The target is a DUF6932 family protein from Phaeobacter.

Target sequence: MIRIKFDYAPILAPGRHNVSKSEFTRLFVTGRGPRRLELNFSLHKLMLELEALGILCEVWVNGSFACEKQSPSDVDVVVVVWHEVFVSLSNAAKDFLYTLQVPEEKYDGCIDAFCV

Starting minibinder sequence: QIDEELRSGSPQRRAAEIYMVKKQAEKLYSEDPDDNDIFIFPIIVLRLTSSGRWSFTVYTVLISGPELRRILAQ

Predicted complex (target, then binder):
Amino acid sequence: MIRIKFDYAPILAPGRHNVSKSEFTRLFVTGRGPRRLELNFSLHKLMLELEALGILCEVWVNGSFACEKQSPSDVDVVVVVWHEVFVSLSNAAKDFLYTLQVPEEKYDGCIDAFCV
Amino acid sequence: QIDEELRSGSPQRRAAEIYMVKKQAEKLYSEDPDDNDIFIFPIIVLRLTSSGRWSFTVYTVLISGPELRRILAQ
Repeated sequence: MIRIKFDYAPILAPGRHNVSKSEFTRLFVTGRGPRRLELNFSLHKLMLELEALGILCEVWVNGSFACEKQSPSDVDVVVVVWHEVFVSLSNAAKDFLYTLQVPEEKYDGCIDAFCV
Repeated sequence: QIDEELRSGSPQRRAAEIYMVKKQAEKLYSEDPDDNDIFIFPIIVLRLTSSGRWSFTVYTVLISGPELRRILAQ
């Protein structure tokens, strides 16, 4: 007998969902308590820094933010930078990526960076 | 360009999925996975494209009990 296992129910049904920025906020942040507001604010600060440094990348966010968990304690984040992008980055951009790999509380939570 | 679906099946994409699953599973599950278990791990991906815009994708990784045991043993 197959058993389906999860800790908290996913907010979206299984499958692939492309959502707009406003839909993301509505689904995962709005009305879900002050911790998610803090986490979302920190996530956007990271996004703005990556954008300002011209780092074409993906930011992978752990599943507890995508689940019905009310107050996630942190947001584990992996920043994925493809090799061909990384080799062309400025030293400032590379230095920023290196600082992400040393966990600190500079975005109101633990953010782990990983270059792939 | 990075605006494709991560070159589905690439070693880099699979490595990132394994890393995220391992981090989540270590926080949430203490008991040994059963052979008949299927674990659900939703992942949110924010992609910064060359146009300067962010796109948002949410998808689900399904991991069998045996596969999860292998991931946690690494």

All structures are computed, and whether a change favors or weakens binding is a prediction that no measurement has checked.

## Variant 1: positions 45 and 47

The binder receives tyrosine in place of both Val45 and Arg47, on its first strand. Both touch target Glu58, and Val45 also meets target Trp60. The pair is expected to hurt, so the starting design remains the parent sequence. Tyr45 keeps only Trp60, while Tyr47 stays against Glu58. Losing a positive charge beside this acid may contribute.

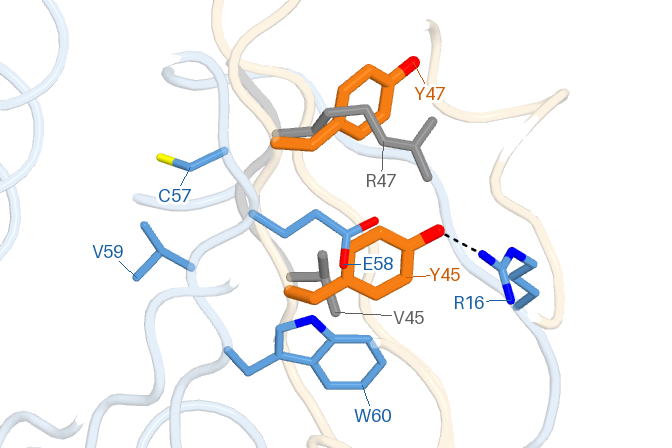
Tyrosines in place of Val45 and Arg47 near target Glu58 and Trp60, with old side chains gray, new ones orange and target residues blue. In every panel, a dashed line is a polar contact in that particular model; the text counts only contacts that most of the models share.

## Variant 2: positions 37 and 56

This variant has glycine in place of Asp37, a salt-bridge partner of target Arg3, and leucine in place of Phe56, which lies against target Val19, Lys21, Phe24 and Met47. The mutations are predicted to destabilize the complex and are dropped. Glycine cannot form the bridge, and leucine retains only Val19, without the backbone hydrogen bond. Either loss could be responsible.

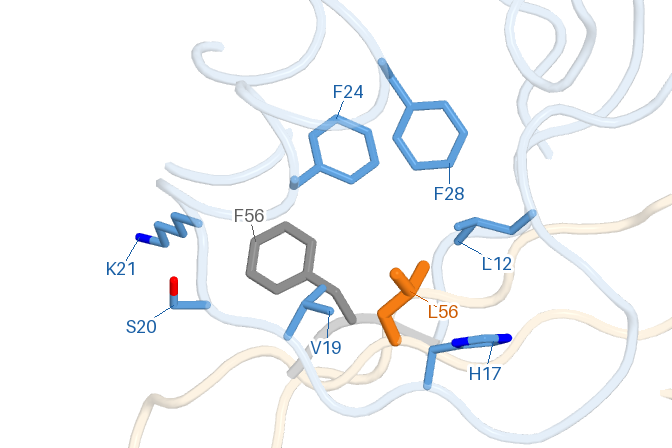
Leucine in place of Phe56 near target Val19, Lys21 and Phe24.

## Variant 3: positions 5 and 7

The first helix takes glycine in place of Glu5, which has no steady partner, and tyrosine in place of Arg7, which pairs with target Glu84. Both are predicted to be tolerated, and the parent sequence stands. Neither new residue holds a contact, suggesting that the Glu84 salt bridge is dispensable.

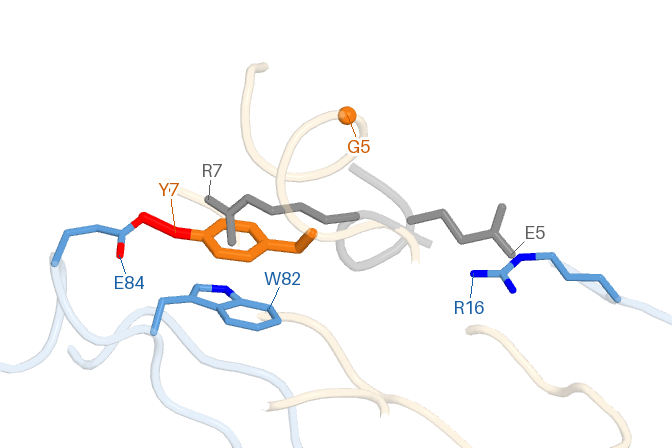
Tyrosine in place of Arg7 and glycine in place of Glu5, with target Arg16, Trp82 and Glu84.

## Variant 4: positions 37 and 56

Here glutamate stands in place of Asp37, beside target Arg3 and Lys5, and tyrosine in place of Phe56, on the patch around target Phe24. The combination is predicted to be advantageous and becomes the parent sequence. Glu37 touches Arg3 and forms its salt bridge with Lys5. Tyr56 keeps the Val19 backbone bond and most of the packing, apart from Met47. Unlike variant 2, this one preserves both charge and aromatic ring, although which mutation brings the gain is unresolved.

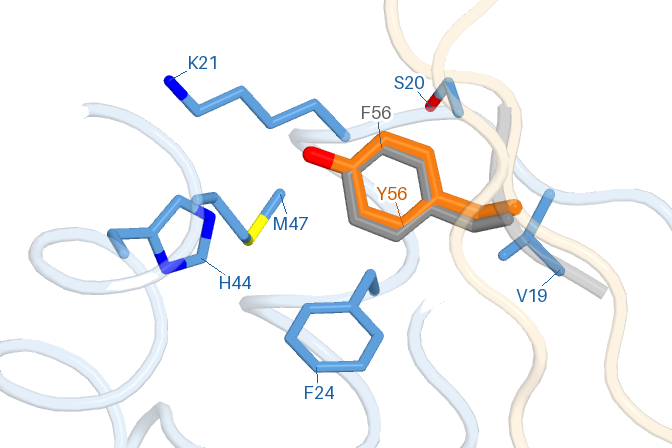
Tyrosine in place of Phe56 among target Val19, Lys21, Phe24, His44 and Met47.

## Variant 5: positions 15 and 20

The second helix carries arginine in place of Ala15, which lacks a steady contact, and isoleucine in place of Met20, which spans target Trp60, Val61, Asn62 and Val78. Little change in binding is expected, and neither is kept. Arg15 grazes target Val116. Ile20 loses Val61 and a backbone bond to Asn62, but apparently preserves enough hydrophobic contact.

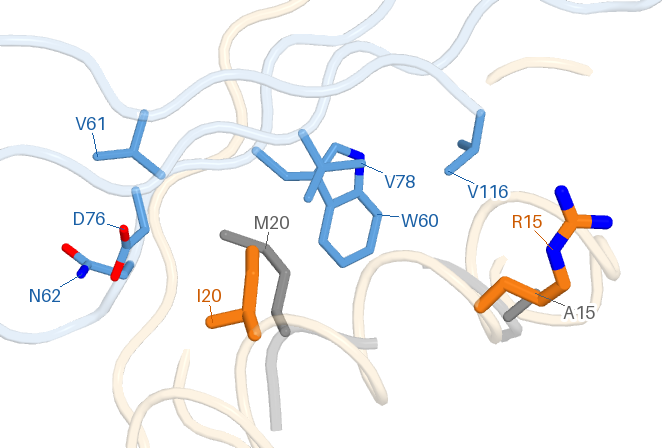
Isoleucine in place of Met20 and arginine in place of Ala15, near target Trp60, Val78 and Val116.

## Variant 6: positions 29 and 48

The mutations are phenylalanine in place of Tyr29, a loop residue contacting target Lys5, Phe6 and Asp7, and tyrosine in place of Leu48, which meets target Glu51 and Leu56. They are predicted to be tolerated but are not adopted. Phe29 loses its steady contacts, while the larger Tyr48 also reaches target Ile55. The effects may cancel, or both may be small.

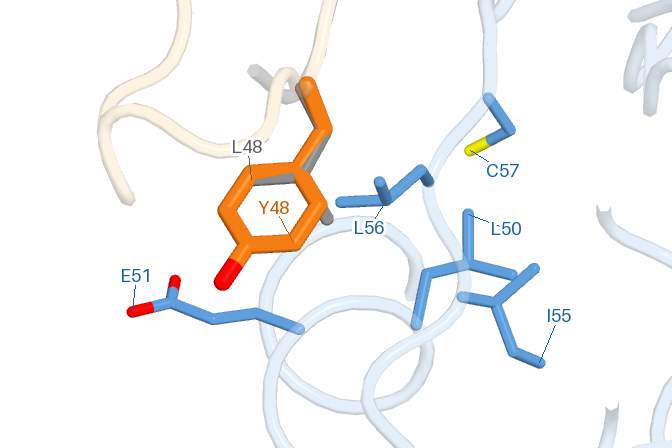
Tyrosine in place of Leu48 beside target Glu51, Ile55 and Leu56.

## Variant 7: positions 46 and 58

Tyrosine goes in place of Leu46, against target Leu43, Met47 and Val59, and serine in place of Val58, against target Leu12 and Phe28. This is expected to hurt, leaving the parent sequence unchanged. Ser58 keeps its backbone bond to target His17 but loses its nonpolar packing. Tyr46 reaches target Phe24 and Val61, while binder Ile44 loses Val61. Crowding at one site and underfilling at the other are both plausible.

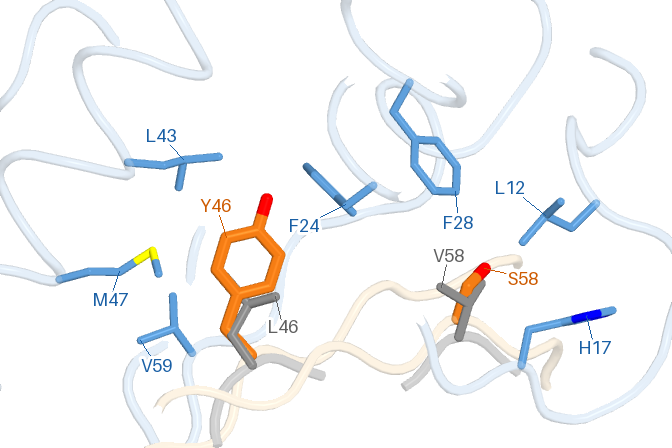
Tyrosine in place of Leu46 and serine in place of Val58, with target Leu12, Phe28, Leu43 and Met47.

## Variant 8: positions 38 and 43

The first strand receives tyrosine in place of Ile38, which touches target Ile2 and Ile4, and arginine in place of Ile43, next to target Trp60. The predicted effect is neutral, and both are set aside. Tyr38 gives up Ile4 but keeps the backbone bonds to target Arg3 and Lys5, which may matter more. Arg43 still lies against Trp60.

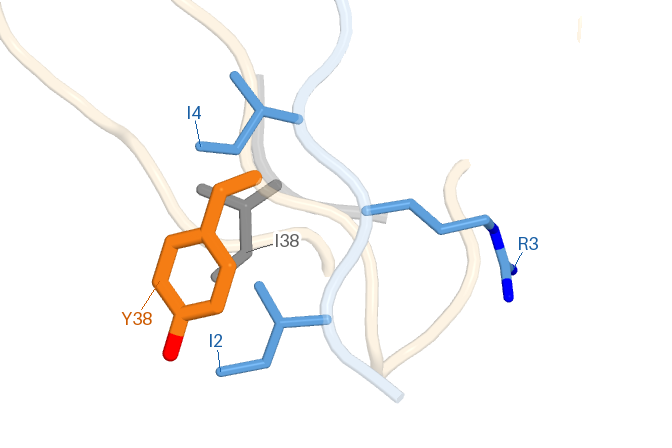
Tyrosine in place of Ile38 along target Ile2, Arg3 and Ile4.

## Variant 9: positions 13, 39 and 57

This variant combines tryptophan in place of Arg13, aspartate in place of Phe39 and serine in place of Thr57. The original residues contact target Glu58 and Trp60, Lys5, and Arg16 and Asn18, respectively. Together the mutations are predicted to be damaging and are discarded. Trp13 retains Trp60 but not the Glu58 salt bridge, Asp39 only brushes Lys5, and Ser57 keeps the Asn18 hydrogen bond without touching Arg16. The lost bridge is one candidate cause.

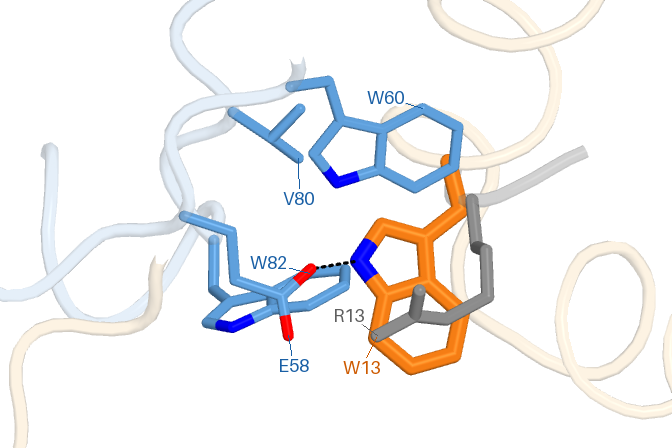
Tryptophan in place of Arg13 near target Glu58 and Trp60.

## Variant 10: positions 10 and 12

The binder takes glycine in place of Ser10, a loop residue without steady contacts, and methionine in place of Gln12, which touches target Val80 and Trp82 and bonds to the Val81 backbone. Binding is expected to stay much the same, as does the parent sequence. Gly10 gains no partner and Met12 retains only Trp82, so the hydrogen bond seems inessential.

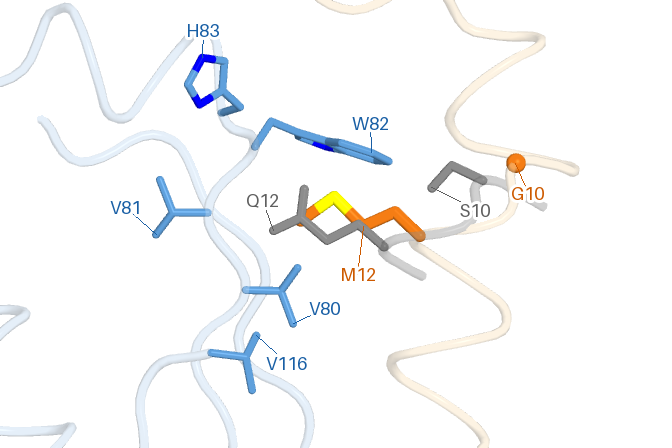
Methionine in place of Gln12 and glycine in place of Ser10, near target Val80, Val81 and Trp82.

## Variant 11: positions 44 and 59

Valine appears in place of Ile44, which nestles among target Phe24, Phe28, Val61, Phe65 and Ala66, and alanine in place of Tyr59, which skims target Gly15, Arg16 and Trp60. These mutations are predicted to destabilize the complex and are not retained. Val44 keeps its backbone bond to Val61 but packs against Phe24 alone, and Ala59 merely grazes Gly15. An underfilled hydrophobic pocket at position 44 is the likelier explanation.

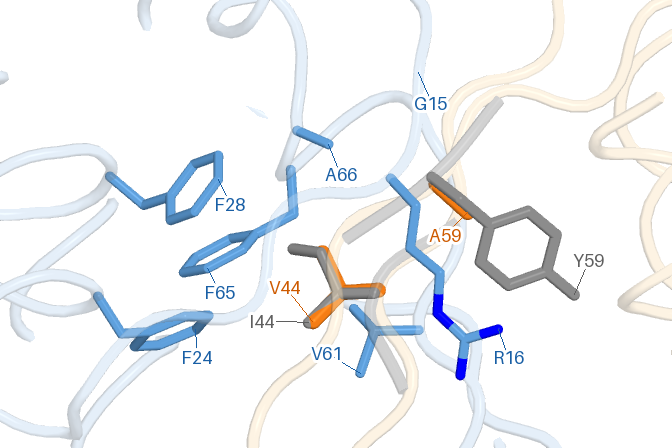
Valine in place of Ile44 and alanine in place of Tyr59, with target Gly15, Phe24, Phe28 and Val61.

## Variant 12: positions 12, 39 and 57

The binder now has valine in place of Gln12, near target Val80 and Trp82; leucine in place of Phe39, against target Lys5; and glutamine in place of Thr57, beside target Arg16 and Asn18. The set is predicted to be tolerated and goes no further. Val12 meets target Val80 and Val116, Leu39 makes little contact, and Gln57 keeps only the Asn18 bond. Similar losses at 39 and 57 occur in variant 9, pointing there toward the removal of Arg13 or the charge of Asp39.

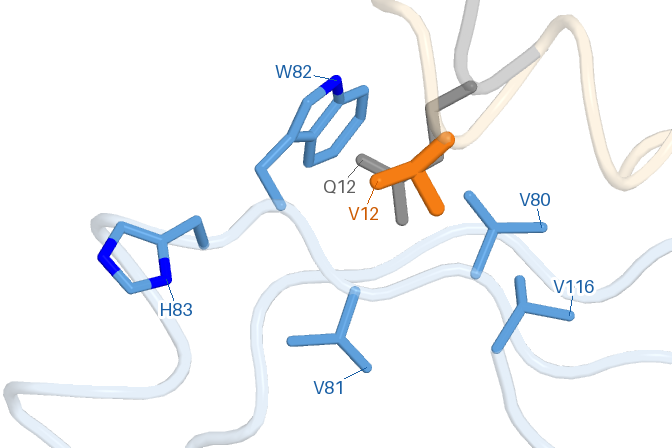
Valine in place of Gln12 near target Val80, Trp82 and Val116.

## Variant 13: positions 19 and 59

Phenylalanine is put in place of Tyr19, which rests on target Val78 and Phe114, and lysine in place of Tyr59, loosely associated with target Gly15, Arg16 and Trp60. No appreciable change is predicted, and the parent sequence is retained. Phe19 adds target Val116, and Lys59 lies against Trp60. Neither the hydroxyl at 19 nor the ring at 59 appears necessary.

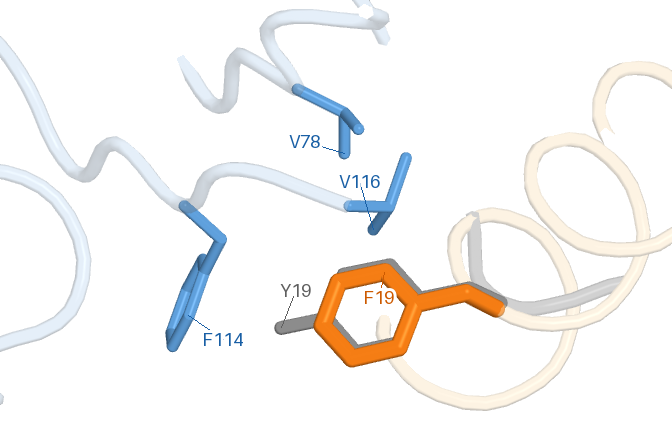
Phenylalanine in place of Tyr19 beside target Val78, Phe114 and Val116.

## Variant 14: positions 13 and 29

This variant has alanine in place of Arg13, which pairs with target Glu58 and touches Trp60, and tryptophan in place of Tyr29, alongside target Lys5, Phe6 and Asp7. The changes are expected to hurt and are abandoned. Ala13 keeps only Trp60, while Trp29 touches Phe6 and Asp7 without a hydrogen bond. Since Tyr29's contacts seem expendable in variant 6, suspicion again falls on the missing Glu58 salt bridge.

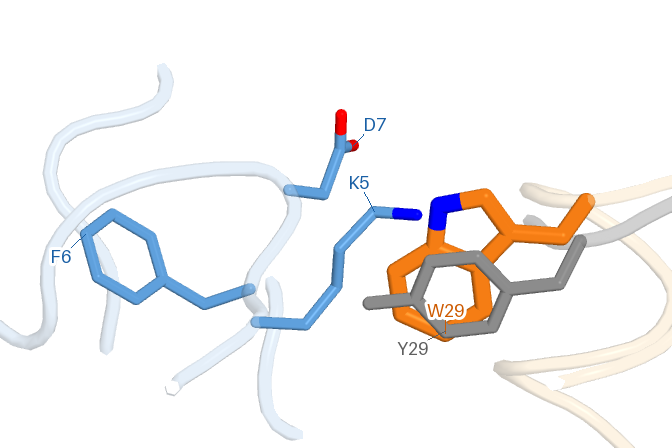
Tryptophan in place of Tyr29 along target Lys5, Phe6 and Asp7.

## Variant 15: positions 29, 46 and 58

The mutations are phenylalanine in place of Tyr29, by target Lys5 to Asp7; glutamine in place of Leu46, against target Leu43, Met47 and Val59; and arginine in place of Val58, against target Leu12 and Phe28. They are predicted to be severely damaging, and none is kept. Phe29 retains Lys5, and Gln46 packs only against Met47. Arg58 bonds to the backbone of target Leu12 and Ala13 but loses Phe28. As Phe29 is tolerated in variant 6, the probable cause is burying polar groups against a hydrophobic surface.

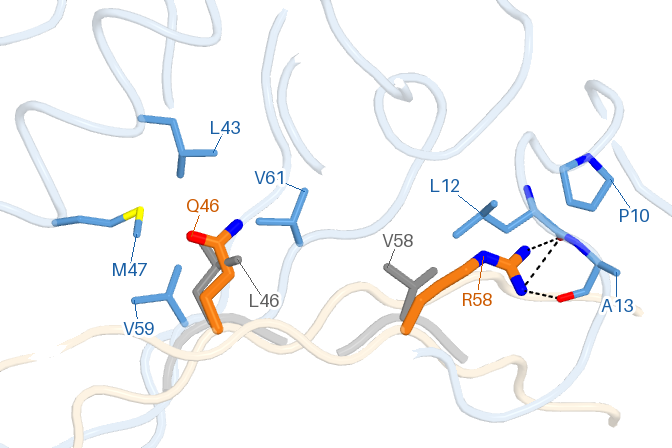
Arginine in place of Val58 and glutamine in place of Leu46, with target Leu12, Ala13, Leu43 and Met47.

## Variant 16: positions 17, 38 and 48

The binder receives tyrosine in place of Glu17, against target Trp60; valine in place of Ile38, against target Ile2 and Ile4; and tyrosine in place of Leu48, against target Glu51 and Leu56. This combination is expected to help and becomes the parent sequence. All these contacts persist, Tyr48 adds target Ile55, and the binder's first helix gains contacts with target Gly15, Arg16 and Trp60. An aromatic ring may suit Trp60 better than a carboxylate, but no single mutation can be credited.

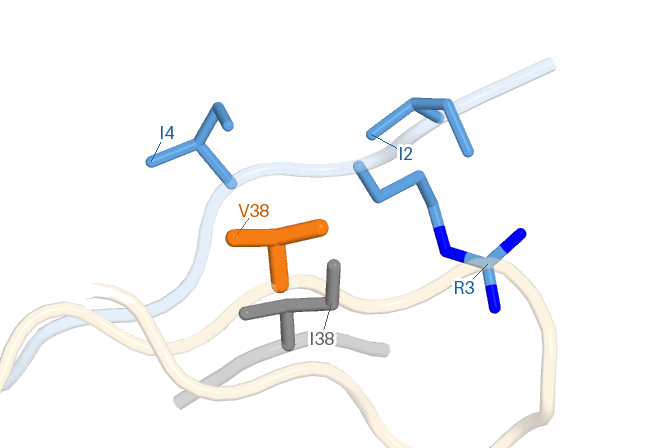
Valine in place of Ile38 along target Ile2, Arg3 and Ile4.

## Variant 17: positions 20 and 49

Isoleucine stands in place of Met20, which contacts target Trp60, Val61, Asn62, Val77 and Val78, and aspartate in place of Thr49, at the fringe of target Leu56. The pair is predicted to stabilize the complex and is carried forward as the parent sequence. Ile20 keeps Trp60, Asn62 and Val78, and Asp49 remains peripheral. These contacts do not explain the gain, and Ile20 brings no evident benefit in the different setting of variant 5.

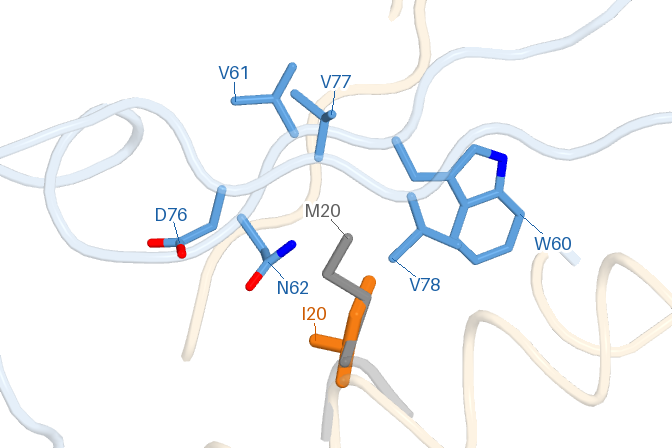
Isoleucine in place of Met20 near target Trp60, Asn62 and Val78.

## Variant 18: positions 30, 43 and 44

This variant has aspartate in place of Ser30, hydrogen-bonded to target Lys5; glutamate in place of Ile43, against target Trp60; and phenylalanine in place of Ile44, in the pocket at target Phe24 and Phe28. The set is predicted to destabilize the complex strongly and is rejected. Asp30 loses its bond, and Glu43 scarcely reaches Trp60. Phe44 keeps the pocket contacts and adds target Phe65, yet may be too bulky. Position 43 accepts arginine in variant 8, so any penalty there may be specific to the shorter, acidic side chain.

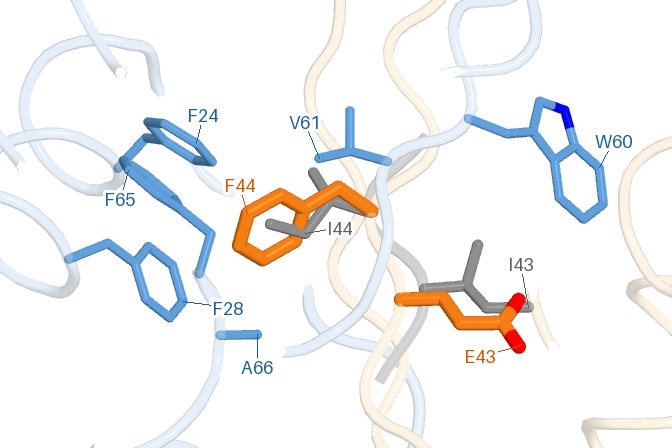
Phenylalanine in place of Ile44 and glutamate in place of Ile43, with target Phe24, Phe28, Trp60 and Phe65.

## The resulting design

The best design is variant 17, which carries Tyr17, Ile20, Glu37, Val38, Tyr48, Asp49 and Tyr56. It is predicted to bind far better than the starting design, with a confidently modelled interface.

Final sequence: QIDEELRSGSPQRRAAYIYIVKKQAEKLYSEDPDDNEVFIFPIIVLRYDSSGRWSYTVYTVLISGPELRRILAQ

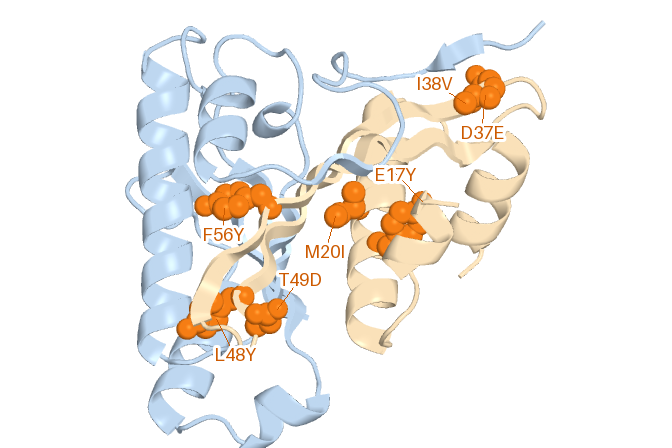
The final complex, with the target pale blue, the binder pale orange and side chains that differ from the start as orange spheres.

## What the target asks of a binder

The predictions favor binder strands that pair with the target backbone at Arg3 and Lys5, His17 and Val19, and Cys57, Val59 and Val61. Binder Ile44, Leu46 and Val58 supply medium-sized aliphatic side chains to the hydrophobic surface formed by target Leu12, Phe24, Phe28, Leu43 and Met47. Tyrosines at binder positions 48 and 56 suit its partly polar margins.

On the binder's second helix, the predictions favor Tyr17 and Ile20 against target Trp60, with Arg13 pairing with target Glu58. Binder Arg47 also faces that acid, and an acidic residue at position 37 complements target Arg3 and Lys5. Binder positions 7, 10, 12 and 15 appear permissive.

Because every variant combines mutations, these assignments remain inferences. The changes to avoid are those accompanying predicted losses: removing the charges at 13, 37 or 47, replacing the ring at 56 with leucine, introducing acids at 30, 39 or 43, resizing Ile44, and above all placing polar side chains at 46 and 58.